Engineer: How does a binder grip a site where greasy side chains lie among charges of both signs? It has to cover the hydrophobic surface without stranding polar groups away from water. Our target is the anti-sigma F factor antagonist from Clostridium, possibly just one domain of it, and the binder is a 75-residue minibinder.

Target sequence: MWKIEEVCNVKIIYLDKEFYLDSNEVFEALIKETLEEKNKIVILSLKNIEFINSTMLGEILRFYKELIHSKGELVISSLSEDIRNLLEVTRINKIIKIFESEVEAIEYFKSLDIDYNNIKRDKK

Starting binder: SNKKKVLDNLFPDLPKMLKDSGIFDPKDEDEEQKYPKKIRKVLEKIAKKSKSEEELIKEILSFMRLLIKALLKEQ

Computed backbone of the complex, before any changes:
Amino acid sequence: MWKIEEVCNVKIIYLDKEFYLDSNEVFEALIKETLEEKNKIVILSLKNIEFINSTMLGEILRFYKELIHSKGELVISSLSEDIRNLLEVTRINKIIKIFESEVEAIEYFKSLDIDYNNIKRDKK
Amino acid sequence: SNKKKVLDNLFPDLPKMLKDSGIFDPKDEDEEQKYPKKIRKVLEKIAKKSKSEEELIKEILSFMRLLIKALLKEQ
């Protein structure tokens, strides 16, 4: 079963190995729910998954595209070697940002927020 | 059925298939040598995780679609 938590206005979704067992309807509901929220910054953690199939990879890419279209962002964290290789051969690693851990992904988003705040202060 | 045999029948010479496709443009000799091997590793993992020959073929086609799309975008 996947888990969801929110840290520093970033939604972290921890996928589970059961996620790729014909869970299209569940993933669709997750995408729809996320797109309806005010906070559309997502870290998709694969720390609990050793393998994803090509269909699941396509669904992740669709989630990414929906979030970008809605002015959000999706990044991926904690890849196994097999998943990293899959993303590399499909070049998806050049489209979606990848971090070694959720902490590093959170730090990335915090650095963007700091820059954003500096820009707002200059506009006074 | 032997899922490895299915892979060997579909992809008897993956490096040659990529070269002949006209959509693979490796940046150097290292990529030319390694990329087909990385693809083969993905195909073998798909075969290992597939529960039937029908599921295997479906997943290979889905993967090949993503692969072809990626290679075409690099053109």

Analyst: Every structure and outcome here is a computed prediction, and none is an experimental measurement. I'll say "target" for the target's residues; all others are the binder's.

On binder helix 2, Y35, I39 and V42 surround target V89, while K38 and K45 form salt bridges with target E88 and D82. On helix 3, F63 and L66 cover target L57, L86, V89 and T90, and E59 hydrogen-bonds to target S54 and T55. Both E31 and E74 pair with target R91.

Engineer: What does K49H, on helix 2, do?

Analyst: It ranks about the same, so the parent sequence, our running best, stays unchanged. Histidine rests against target F51 as lysine does, which suggests that either can cover that ring.

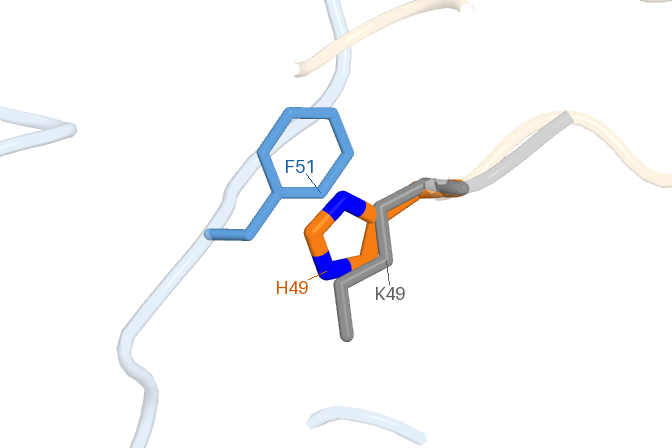
K49H beside target F51, with the old side chain gray, the new one orange and the target blue. In every panel, a dashed line is a polar contact in that particular model; a bond that most other predictions lack is treated as absent in the text.

Engineer: And K38R+E74N?

Analyst: That pair ranks far worse. The parent's salt bridges to target E88 and R91 are both at stake, though arginine keeps its charge and asparagine is neutral. The variant has no reliable placement on the target, so its new contacts are unknown.

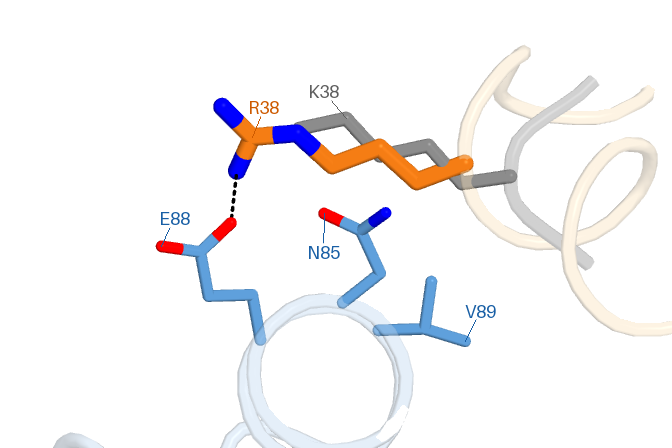
K38R near target N85, E88 and V89.

Engineer: How about Y35M+K38S+K73H+E74Y?

Analyst: It is predicted to bind far worse. Methionine lacks the hydroxyl that Y35 offers the backbone of target V89, and the charged partners of target E88 and R91 at 38 and 74 are gone. K73 only grazes target I95. With the new pose uncertain, no single loss can be blamed.

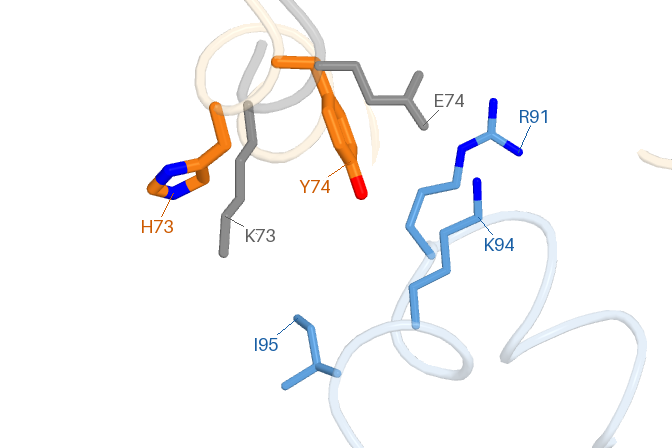
E74Y and K73H overlaid on the parent's pose, near target R91, K94 and I95.

Engineer: What happens with K45R+F63M+L66Y+L67R?

Analyst: It ranks far worse, with no dependable pose. The edits reshape two hydrophobic contacts around target T90, put a charge near target V89 and alter the partner of target D82. Disrupted packing is plausible, but unproven.

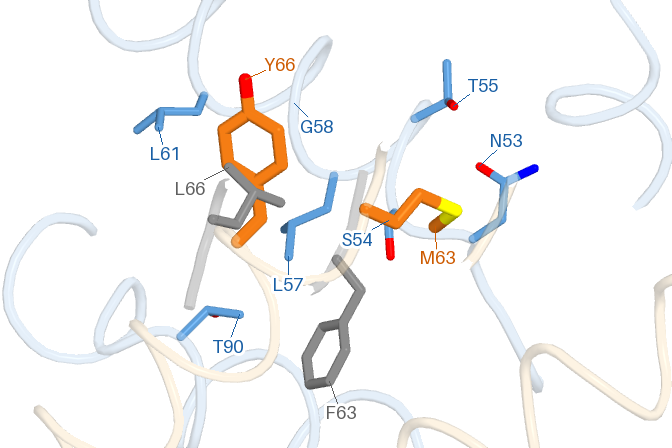
F63M and L66Y overlaid on the parent's pose, near target S54, L57, L61 and T90.

Engineer: Take L67F+E74Y, both on helix 3.

Analyst: Predicted binding is far worse. L67 just brushes target V89, and E74 pairs with target R91. Two rings add bulk and remove that charge pair, though the model cannot say where they settle.

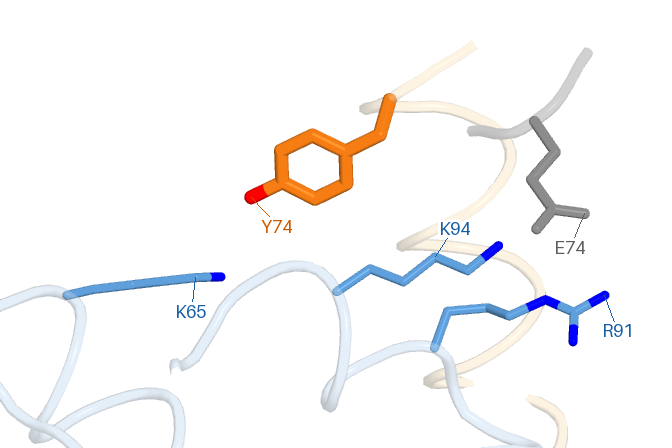
E74Y overlaid on the parent's pose, near target K65, R91 and K94.

Engineer: Where does K38R+F63N+K73Q+E74K land?

Analyst: Far below the parent sequence in rank, and without a trustworthy pose. Polar asparagine is probably a poor substitute for F63 against target L86, V89 and T90. E74K also puts a positive charge by target R91, so there are several suspects.

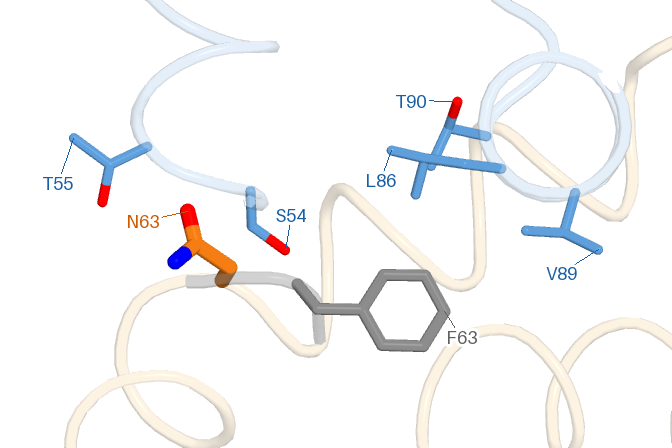
F63N overlaid on the parent's pose, near target L86, V89 and T90.

Engineer: What of Y35W+K38H+S62T+K73R?

Analyst: This trial also ranks far worse. Tryptophan cannot reproduce the tyrosine hydroxyl at target V89, mostly neutral histidine is a weaker partner for target E88, and threonine adds a branch beside target S54. These are inferences from the parent, since the variant's placement is unresolved.

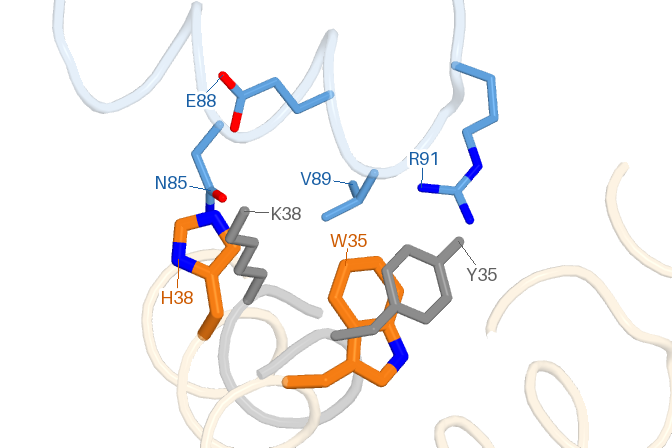
Y35W and K38H overlaid on the parent's pose, near target N85, E88, V89 and R91.

Engineer: And K45R+E59F?

Analyst: The design is predicted to bind far worse, and its contacts are uncertain. Phenylalanine's side chain cannot accept the hydrogen bonds that E59 makes with target S54 and T55. K45R, beside target F51 and D82, keeps its charge but may contribute too.

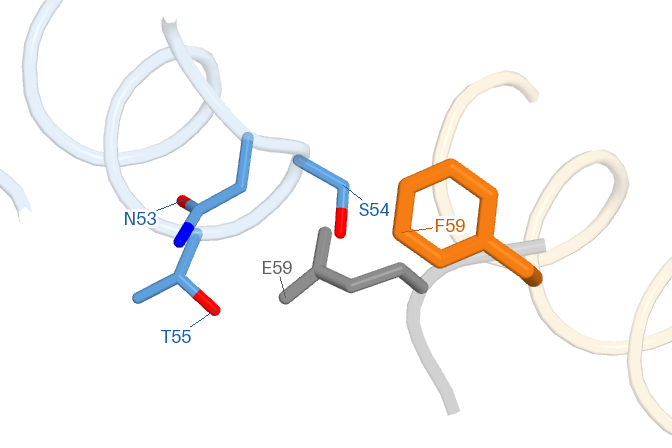
E59F beside target N53, S54 and T55.

Engineer: How does E31L+E74S fare?

Analyst: It ranks far worse. Both acidic partners of target R91 disappear, which may leave that arginine poorly accommodated. No reliable pose emerges to confirm it.

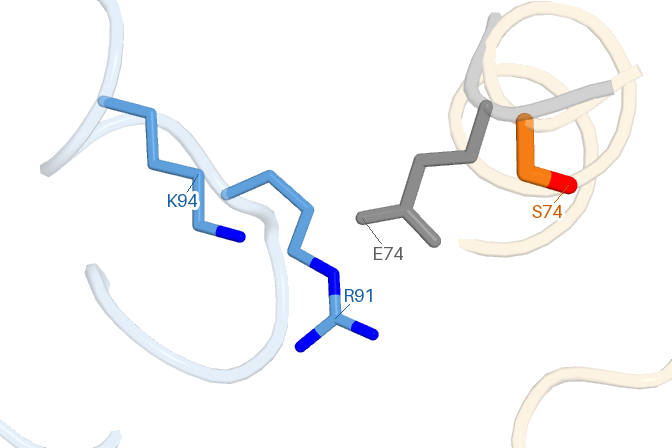
E74S overlaid on the parent's pose, near target R91 and K94.

Engineer: Consider K38Q+K41T+L66N+E74I.

Analyst: Again the ranking is far worse, with the binder's position unclear. The salt bridges from 38 and 74 to target E88 and R91 cannot form, and a polar amide replaces the leucine against target L57 and T90. K41, on helix 2, has no consistent contact to lose.

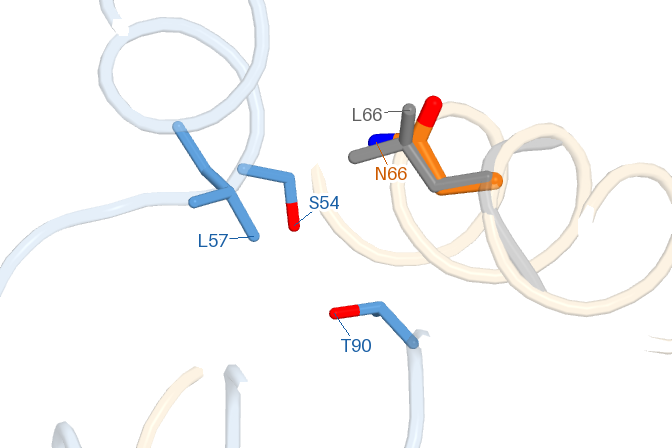
L66N overlaid on the parent's pose, near target S54, L57 and T90.

Engineer: What about L71T alone, late in helix 3?

Analyst: It ranks better and becomes the parent sequence. Leucine hardly reaches target R91, whereas threonine hydrogen-bonds to it. The backbone of I23 also bonds to that arginine, and I46 meets target F51. In exchange, E31 loses its salt bridge, Y35 leaves target R91 and A70 leaves target T90. The gain belongs to this edit, probably because a small polar side chain suits the arginine's polar tip.

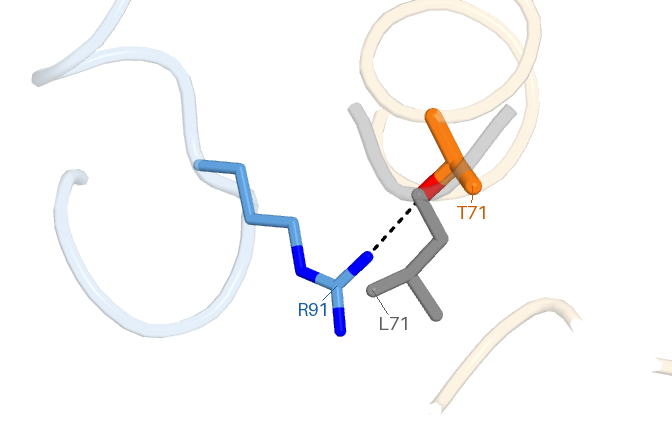
L71T beside target R91, with the old binder overlaid on the new pose.

Engineer: From that parent, what does S62D+L66V give?

Analyst: Far worse predicted binding, and no settled pose. In this parent L66 lies against target S54, L57, G58 and T90, and valine may be too short to fill that space. Aspartate also brings a charge to the contact with target S54.

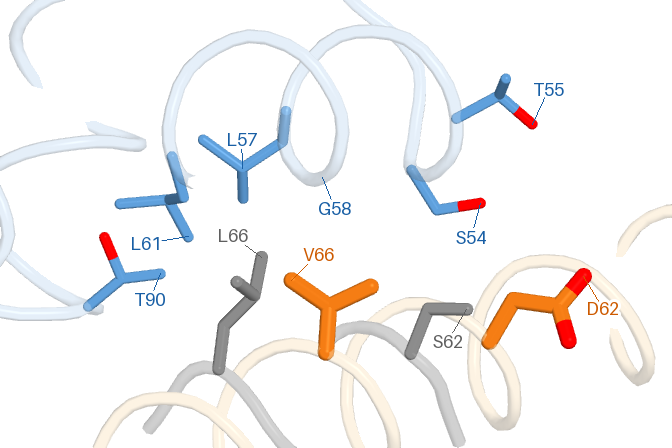
L66V and S62D near target S54, L57, G58 and T90.

Engineer: And L66K+Q75H?

Analyst: It ranks far worse. Q75, at the binder's tail, has no lasting contact, so suspicion falls on placing lysine's charge against target L57. The variant's geometry is too uncertain to verify that.

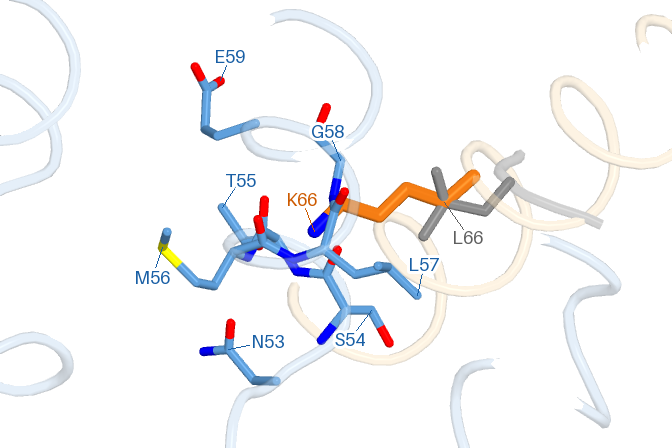
L66K overlaid on the parent's pose, near target S54, L57 and G58.

Engineer: What comes of Y35F+L66Q?

Analyst: That one is predicted to bind far worse, with no clear placement. Phenylalanine keeps the ring but drops the hydroxyl for the backbone of target V89, while glutamine makes the contact with target L57 polar. Either could be responsible.

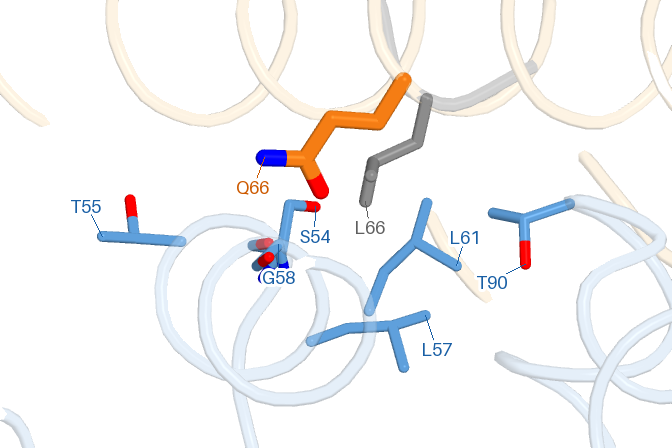
L66Q overlaid on the parent's pose, near target S54, L57, G58 and T90.

Engineer: How about L66I+E74L?

Analyst: It ranks better, and both edits join the parent sequence. Isoleucine stays on target S54 and L57, trading target G58 and T90 for target I92. E74 has already lost its salt bridge in the L71T parent and only skims target K65; leucine instead lies against target R91, K94 and I95. The long hydrocarbon stems of arginine and lysine can make good hydrophobic partners. K38 also regains its bridge to target E88.

Earlier replacements of E74 involve other side chains, other companion edits and a parent that still uses its charge, which may explain the contrast. Neither edit here can take sole credit.

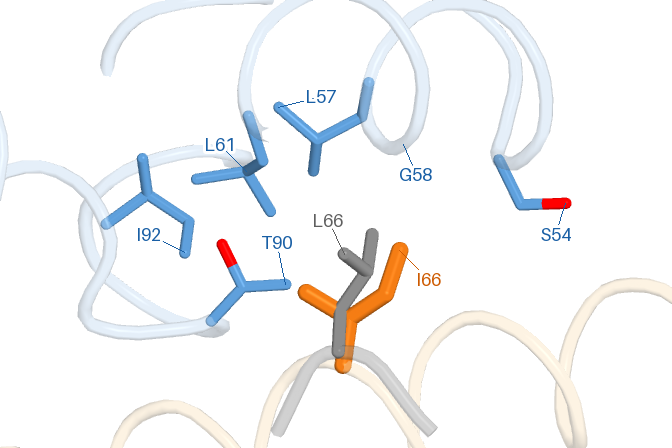
L66I among target S54, L57, L61, T90 and I92.

Engineer: What does P26F+P36L+E59D+F63L do?

Analyst: It is predicted to bind better, and all four edits are kept. E59 bonds to target S54 in the parent; the shorter aspartate reaches the backbones of both target S54 and T55 and touches target N53. An acid may suit this spot because a target helix begins there, exposing backbone NH groups. F63, lying on target N53, S54, L57 and L86, gives way to a leucine on target T90, and K38 gains packing against target N85 and V89.

Positions 26, in a loop, and 36, in helix 2, have no persistent target contact before or after. Contacts cannot explain any effect of replacing those prolines.

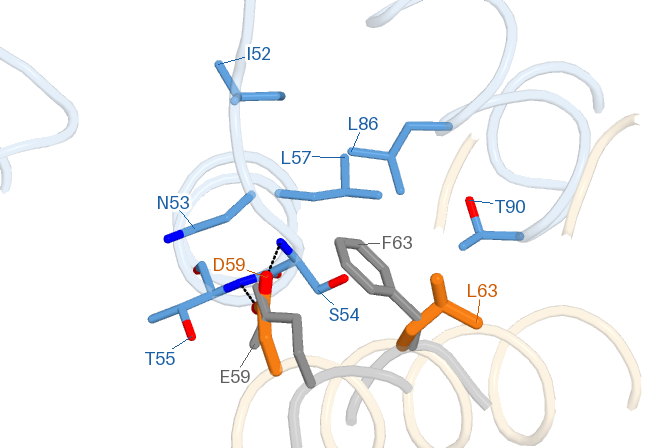
E59D and F63L near target N53, S54, T55, L86 and T90.

Engineer: Which design is best overall?

Analyst: The one carrying P26F+P36L+E59D+F63L+L66I+L71T+E74L. It ranks far better than the start, and its interface is modelled with confidence.

Final binder: SNKKKVLDNLFPDLPKMLKDSGIFDFKDEDEEQKYLKKIRKVLEKIAKKSKSEEELIKDILSLMRILIKATLKLQ

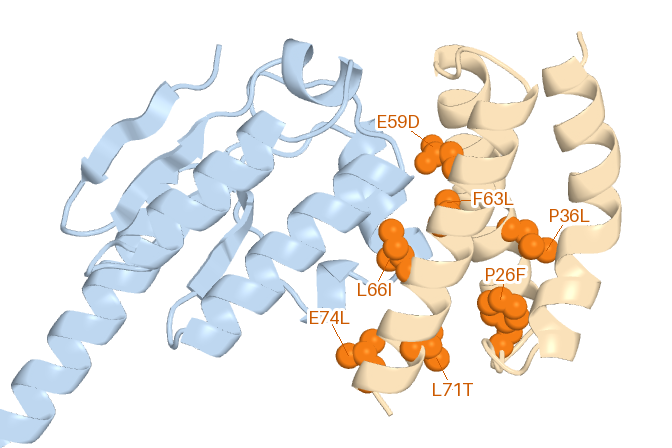
The final complex, with the target pale blue, the binder pale orange and side chains that differ from the start as orange spheres.

Engineer: So what does this target want from a binder?

Analyst: The predictions favor a hydrophobic center with specific polar partners around it. On helix 2, Y35, I39 and V42 cover target V89, with the tyrosine also bonding to its backbone. Lysines 38, 41 and 45 meet target E88, E81 and D82, while I46 and K49 cover target F51. Histidine serves about equally at 49.

On helix 3, they favor aliphatic side chains: L63 and L67 on target T90, isoleucine or leucine at 66 against target L57, and L74 along target R91, K94 and I95. They also favor an acid at 59 for the backbone of target S54 and T55, and threonine at 71 for target R91, the only gain traced to a single edit.

They discourage polar or charged residues at 63 and 66, a ring at 59, replacing Y35 or K38, and stripping target R91 of acidic partners without supplying another hydrogen bond. Those cautions come from combined edits, so each remains an inference.